The starting design is a nanobody set against a helical face of a DUF4298 domain-containing protein from Chloroflexota, held mainly by CDR2 and CDR3. All structures and effects on binding here are computed estimates, untested by experiment.

Target: MTTMAVYEALKNAFANEEQLEQSLSKLLRFKLDEHHLRLRQYESELAEFEDRYGMASDVMNEKFEAGELGDAMDFFEWSGLFVLSQYLRRKIERLEKGQ

Starting nanobody: QVQLVESGGGLVQAGGSLRLSCAASGSISSILSEGWYRQAPGKQRELVATINKNGNTAYADSVKGRFTISRDNAKNTVYLQMNSLKPEDTAVYYCRHLEVDDYDPYDYWGQGTQVTVSS

Folding the sequences together gives this model.
Amino acid sequence: MTTMAVYEALKNAFANEEQLEQSLSKLLRFKLDEHHLRLRQYESELAEFEDRYGMASDVMNEKFEAGELGDAMDFFEWSGLFVLSQYLRRKIERLEKGQ
Amino acid sequence: QVQLVESGGGLVQAGGSLRLSCAASGSISSILSEGWYRQAPGKQRELVATINKNGNTAYADSVKGRFTISRDNAKNTVYLQMNSLKPEDTAVYYCRHLEVDDYDPYDYWGQGTQVTVSS
């Protein structure tokens, strides 16, 4: 069964398209809430690094990629989380814009 | 999508060695970093070894000179060679894989493998 065939079956299962849209919007909101929880966790971890080093994460990452911070393990973890969090934030924005 | 499967844990006497493996199944795209974390009972999970996309490595002070992280890109597998093991290395070891695939972020954890070092 194709995605479109499933969607058409859902349209037949609901009284009208408005009720279907409301149900699909709830499902999207649940997924967005999961992403927001992930982002908040990353932001908390980033804030701990920022407090520890007195440096914003974007500044740290620019210096780290330029080789200016050395090879301490904290910077590897911090850099990975920072980059990941930026992609997650953009994904959330894309999903919310589609609402 | 990626599933991480750890293996190689077990019971070993102090001074012994173990090699942990973390095999990634599925597509691997743009790797940001891979790492080994451990969690001992009653303690927070800590990063002990990491390797970035360029192959550069870093280690926690408590394991430097004893543990070595490496990656086999052909097998999509990351290893942790643990030598001169001590009872304080006893923990559940988790691999973690951060990547981006077509602008989507992924943060994968393995299920963990127990390492127990007896005196």

Residues are numbered sequentially along each chain, with no antibody scheme. In CDR2, T50, N52, N56 and A58 gather around the target's F76, while framework residue L47 lies against target M73 and E77. L32 of CDR1 and several CDR3 residues cover a largely nonpolar stretch of the target running through G80, V83, L84 and Y87. Beyond it, the binder's D104 forms salt bridges with target K91 and R94. Each candidate carries one or more swaps in the binder and is compared with the incumbent, the leading design at that point.

The first candidate is L32M, at a leucine resting against target V83 and L84. It underperforms badly in silico. Methionine keeps V83 but loses L84, so its flexible, unbranched chain may fit this spot less snugly, though that seems a small change for so large a drop.

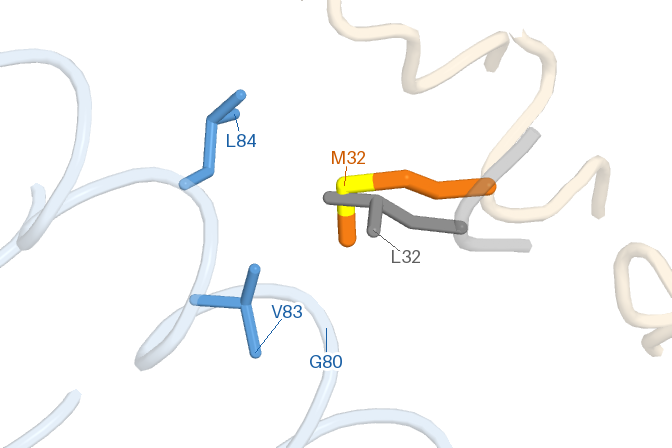
L32M near target G80, V83 and L84, with the old side chain in gray, the new one in orange and target residues in blue. Dashes in these pictures mark polar contacts in a single prediction; the text goes by what most predictions agree on, which may be fewer bonds.

Y103E replaces a CDR3 tyrosine that leans on target Y87. The calculation favors it, and it becomes the incumbent. Glutamate still reaches Y87 and adds a salt bridge to target R94, so a second acid beside D104 probably suits this positively charged end of the site.

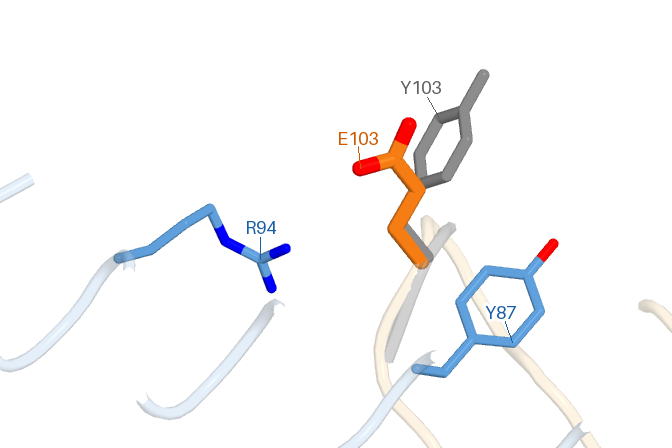
Y103E with target Y87 and R94.

Next comes N56R/T57I/V100I/P105A. N56 sits against target F76, which T57 only grazes; V100 meets target Y87, and P105 spans L84, Y87 and L88. This candidate outperforms in silico, and all four swaps carry forward.

R56 keeps F76 and extends to target F64, lying against it, hydrogen-bonding to its backbone and forming a salt bridge with target D71. I57 stays peripheral, I100 holds Y87, and A105 gives up L88. The binder's L98 gains L84 and E103's backbone bonds to R94, while hydrogen bonds from Y37 to target E77 and from D107 to target Y42 disappear. Arginine's long stem and charged tip look well matched to aromatic rings beside an acid, but the gain belongs to the group.

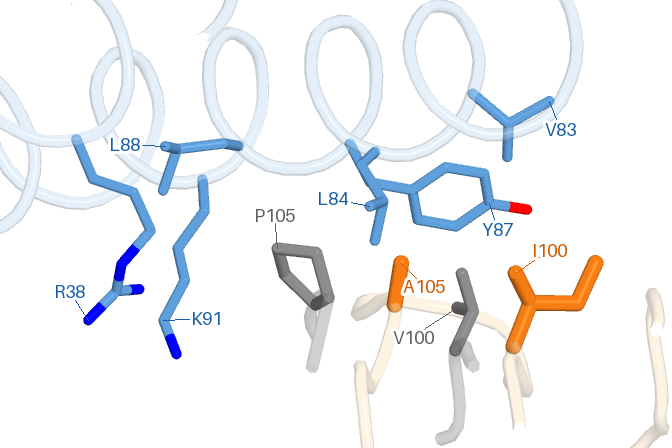
P105A and V100I near target V83, L84, Y87 and L88.

In N52Y/K53H/Y59N/L98Y, N52 starts against target F76 and L98 against G80 and L84, while K53 and Y59 merely brush target E65 and M73. The result is disfavored by the calculation. Y52 adds contact with F64 and a hydrogen bond to E65, Y98 covers the same residues as leucine, and the other two stay marginal. The contacts do not explain the decline.

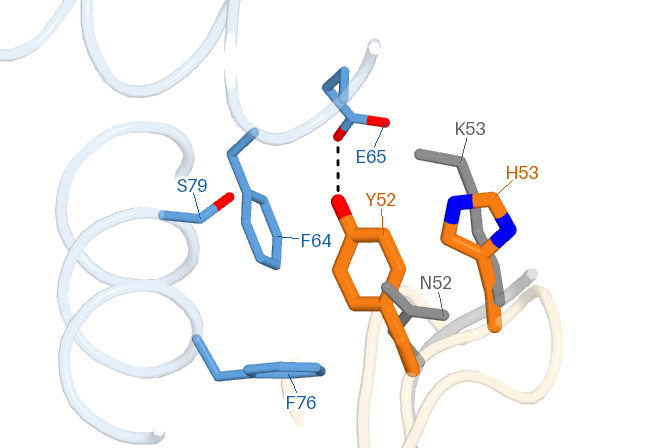
N52Y and K53H with target F64, E65, F76 and S79.

I57T/D101E/E103Y/A105P restores three starting residues and lengthens an acid. I57 and D101 hardly meet the target, E103's backbone bonds to target R94, and A105 rests on L84 and Y87. The incumbent outperforms this candidate in silico. P105 regains L88 and adds a backbone bond to target R38, and the Y37 and D107 hydrogen bonds return. However, Y103 only skims R94 and L98 loses L84. Giving up the glutamate is a plausible cost, consistent with the earlier single swap.

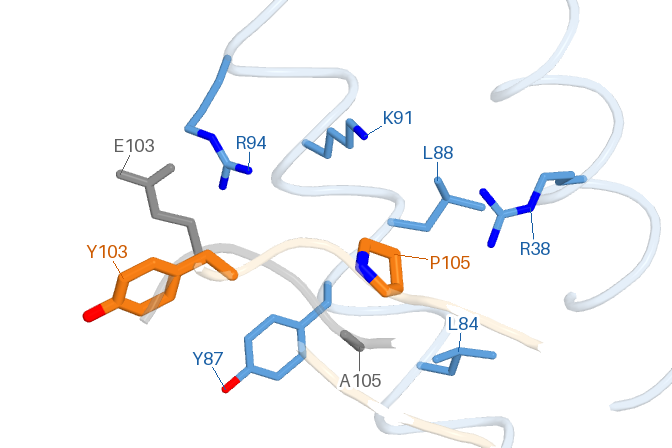
A105P and E103Y near target R38, L84, Y87, L88 and R94.

S30N/L32H/N54H/L98I changes two residues with no stable target contact, S30 and N54, along with L32, now touching only target V83, and L98, over G80 and L84. Favored by the calculation, it takes over as incumbent. H32 keeps V83 and hydrogen-bonds to target S79, H54 bonds to target E65, I98 preserves leucine's contacts, and N30 stays uninvolved. The histidines may help by engaging polar groups at the rim of the nonpolar patch, though neither is tested alone.

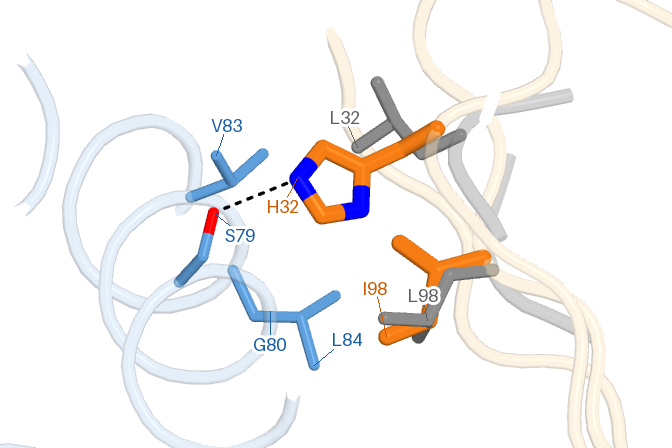
L32H and L98I with target S79, G80, V83 and L84.

R56Y/I57L/I100L/D101W alters the arginine that links target F64, D71 and F76, the isoleucine on target Y87, and two fringe residues. It underperforms in silico. Y56 retains only F76, and although L100 adds V83, the binder's A105 loses L84. L57 and W101 make little contact. The missing salt bridge and backbone bond at position 56 are likely contributors.

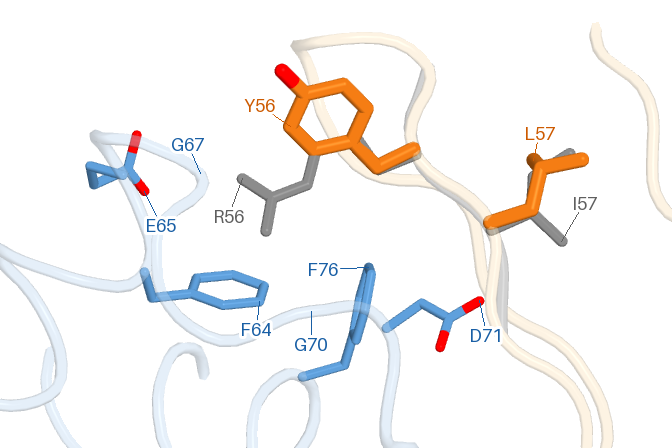
R56Y and I57L near target F64, D71 and F76.

With H32N/R56T/Y59M/Y106R, the swaps fall on H32, which holds target S79 and V83, on R56 with its three partners, and on two tyrosines that graze target M73 and L84. The calculation strongly disfavors the combination. N32 hardly reaches V83, T56 keeps just F76, and D104 loses its salt bridge to R94, while M59 and R106 remain marginal. Loosening all three loops at once could account for the size of the drop.

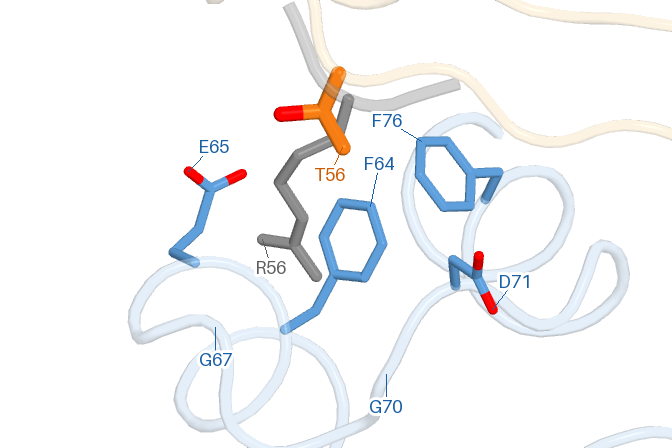
R56T near target F64, D71 and F76.

T50R/R56G/I57V/A105P changes three CDR2 residues around target F76, including the link to F64 and D71, plus the alanine on L84 and Y87. It falls far behind in silico. R50 touches F76 as threonine did, and glycine leaves position 56 almost out of contact. P105 picks up L88, but the bonds from H54 to E65 and from E103 to R94 vanish. An arginine elsewhere in the loop apparently cannot stand in for R56.

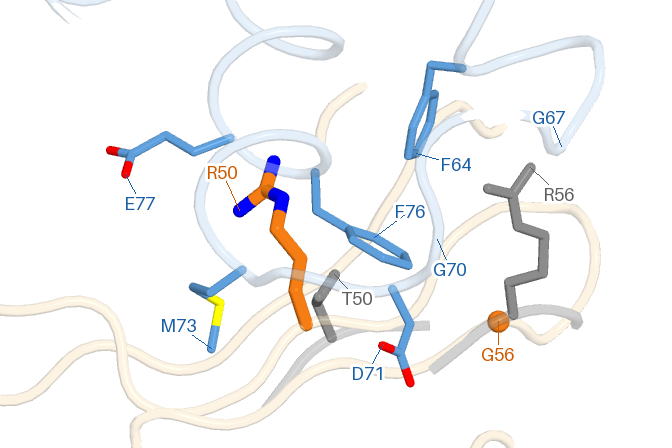
R56G and T50R with target F64, D71, M73 and F76.

In E34V/K53Y/E99I/I100V, neither glutamate has a lasting target contact, K53 brushes target E65, and I100 lies on Y87. The calculation finds little difference, so the incumbent stays. V34 and I99 remain uninvolved, and V100 keeps Y87. Y53 bonds to E65 and the binder's Y106 to target K91, but H32 lets go of S79, so gains and losses may cancel.

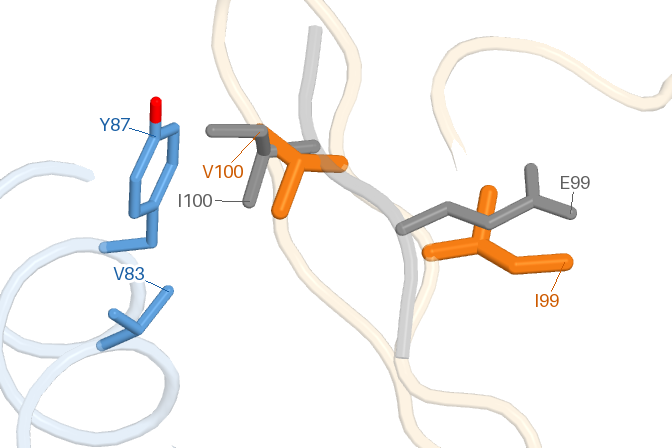
I100V and E99I near target V83 and Y87.

R56L/A58W/I98K/D102W replaces R56, tied to target F64, D71 and F76; A58, against M73 and F76; I98, over G80 and L84; and D102, at the edge of Y87. It is heavily disfavored by the calculation. No reliable binding arrangement emerges, so new contacts cannot be read. Tryptophan may crowd the alanine's space and lysine may put charge on a nonpolar surface, on top of losing the arginine.

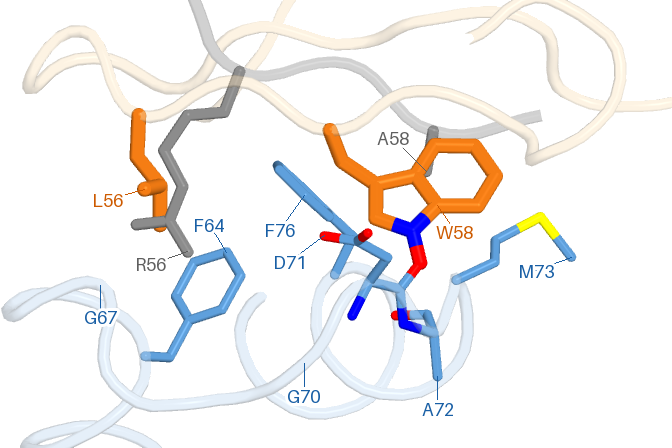
R56L and A58W near target F64, D71, M73 and F76.

Y59I/I98V/I100R/A105P takes in Y59, just touching target M73, and three CDR3 residues covering target G80, L84 and Y87. This one underperforms in silico. V98 loses G80, R100 meets V83 and Y87, and P105 trades L84 for L88, K91 and a backbone bond to R38. The binder's D102 gains a salt bridge to target R90, but D104 loses both of its own and E103 releases R94. Disturbing that charged anchor probably outweighs the additions.

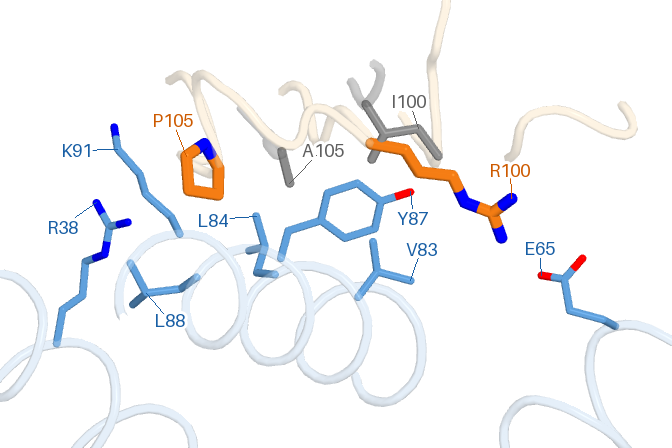
A105P and I100R with target R38, V83, L84, Y87 and K91.

For K53R/R56I/Y59W/A105N, the outgoing residues are R56, on target F64, D71 and F76; A105, on L84 and Y87; and the lightly engaged K53 and Y59. In silico it underperforms by a wide margin. R53 gains a salt bridge with target E65, but I56 holds only F76, N105 loses L84, and D104 parts from R94. W59 stays peripheral. A polar amide may be a poor neighbor for the target's leucine.

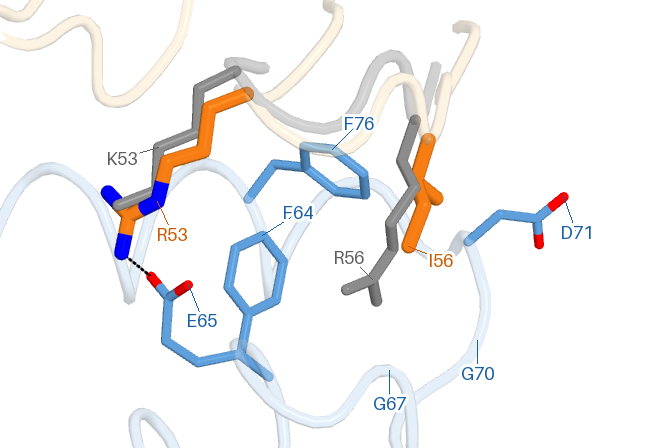
R56I and K53R with target F64, E65, D71 and F76.

R56I by itself changes only the residue joining target F64, D71 and F76. The calculation disfavors it. Isoleucine keeps F76 but has neither the reach nor the polar tip for the other two. This isolates arginine's predicted benefit, and the milder drop suggests that the other swaps in the previous candidate carry a cost too.

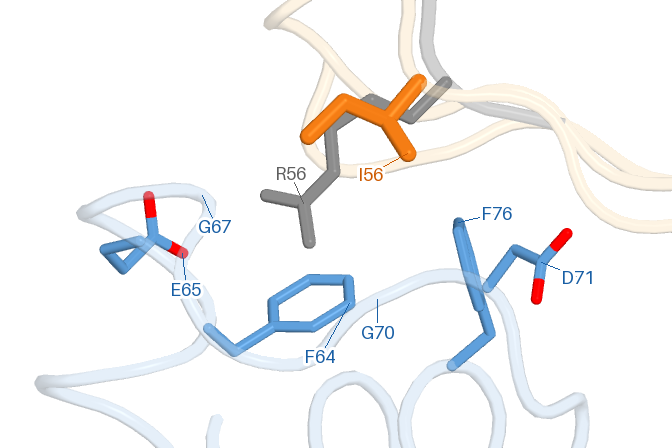
R56I alone, near target F64, D71 and F76.

N52F/R56F/A105F/D107S replaces two CDR2 residues on target F76, one also holding F64 and D71, and two CDR3 residues on target L84. The incumbent far outperforms it in silico. The model cannot settle on a placement, so any explanation is tentative, but three new rings may overfill the interface while removing arginine's polar links.

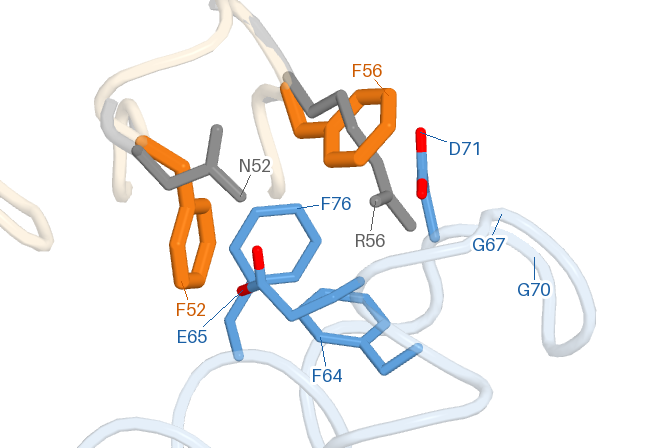
R56F and N52F, overlaid on the earlier design's pose, with target F64, E65, D71 and F76.

H32Y swaps the histidine that bonds to target S79 and rests against V83. It comes out about level in silico and is not kept. Tyrosine hydrogen-bonds to both S79 and target E65 and still touches V83, though it lies less closely against S79. Either polar ring seems to serve here.

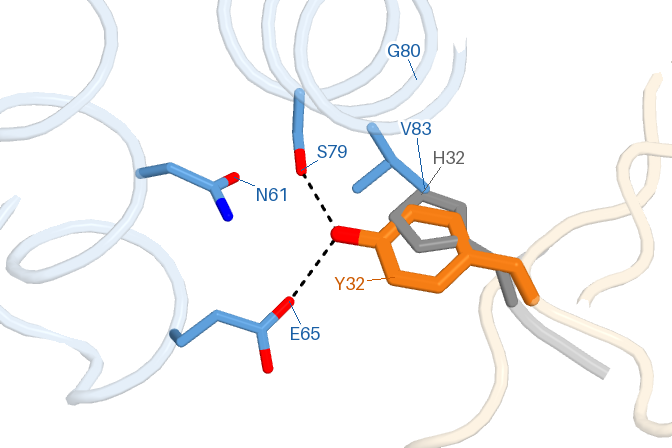
H32Y with target E65, S79 and V83.

The best design overall carries S30N/L32H/N54H/N56R/T57I/L98I/V100I/Y103E/P105A. It far outperforms the start in silico, with a confidently modeled interface.

Final nanobody: QVQLVESGGGLVQAGGSLRLSCAASGSISNIHSEGWYRQAPGKQRELVATINKHGRIAYADSVKGRFTISRDNAKNTVYLQMNSLKPEDTAVYYCRHIEIDDEDAYDYWGQGTQVTVSS

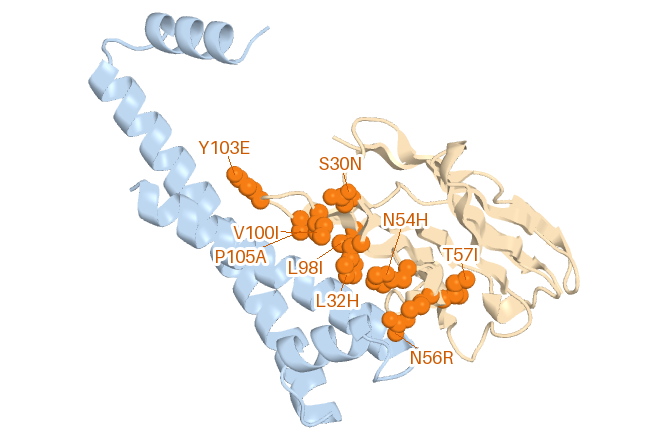
The final complex, with the target pale blue, the binder pale orange and side chains changed from the start as orange spheres.

Against this target, the predictions favor a nonpolar center with polar anchors at both ends. At one end, binder position 56 wants arginine, to lie across target F64 and F76 and pair with D71. At the other, they favor acids at 103 and 104, facing target K91 and R94; these two anchors include the clearest single-swap evidence. Between them, the favored designs keep compact residues at 50, 52 and 58 around target F76, and aliphatic ones at 98, 100 and 105 over G80, L84 and Y87. Histidine or tyrosine at 32 suits target S79 and V83, and histidine at 54 can reach E65.

The predictions argue against replacing R56, using methionine at 32, or disturbing D104's salt bridges. With less certainty, since these swaps come only in groups, they also discourage bulky rings at 52, 58 or 105 and positive charge at 98 or 100. Extra contacts at the rim do not make up for a lost anchor in these models.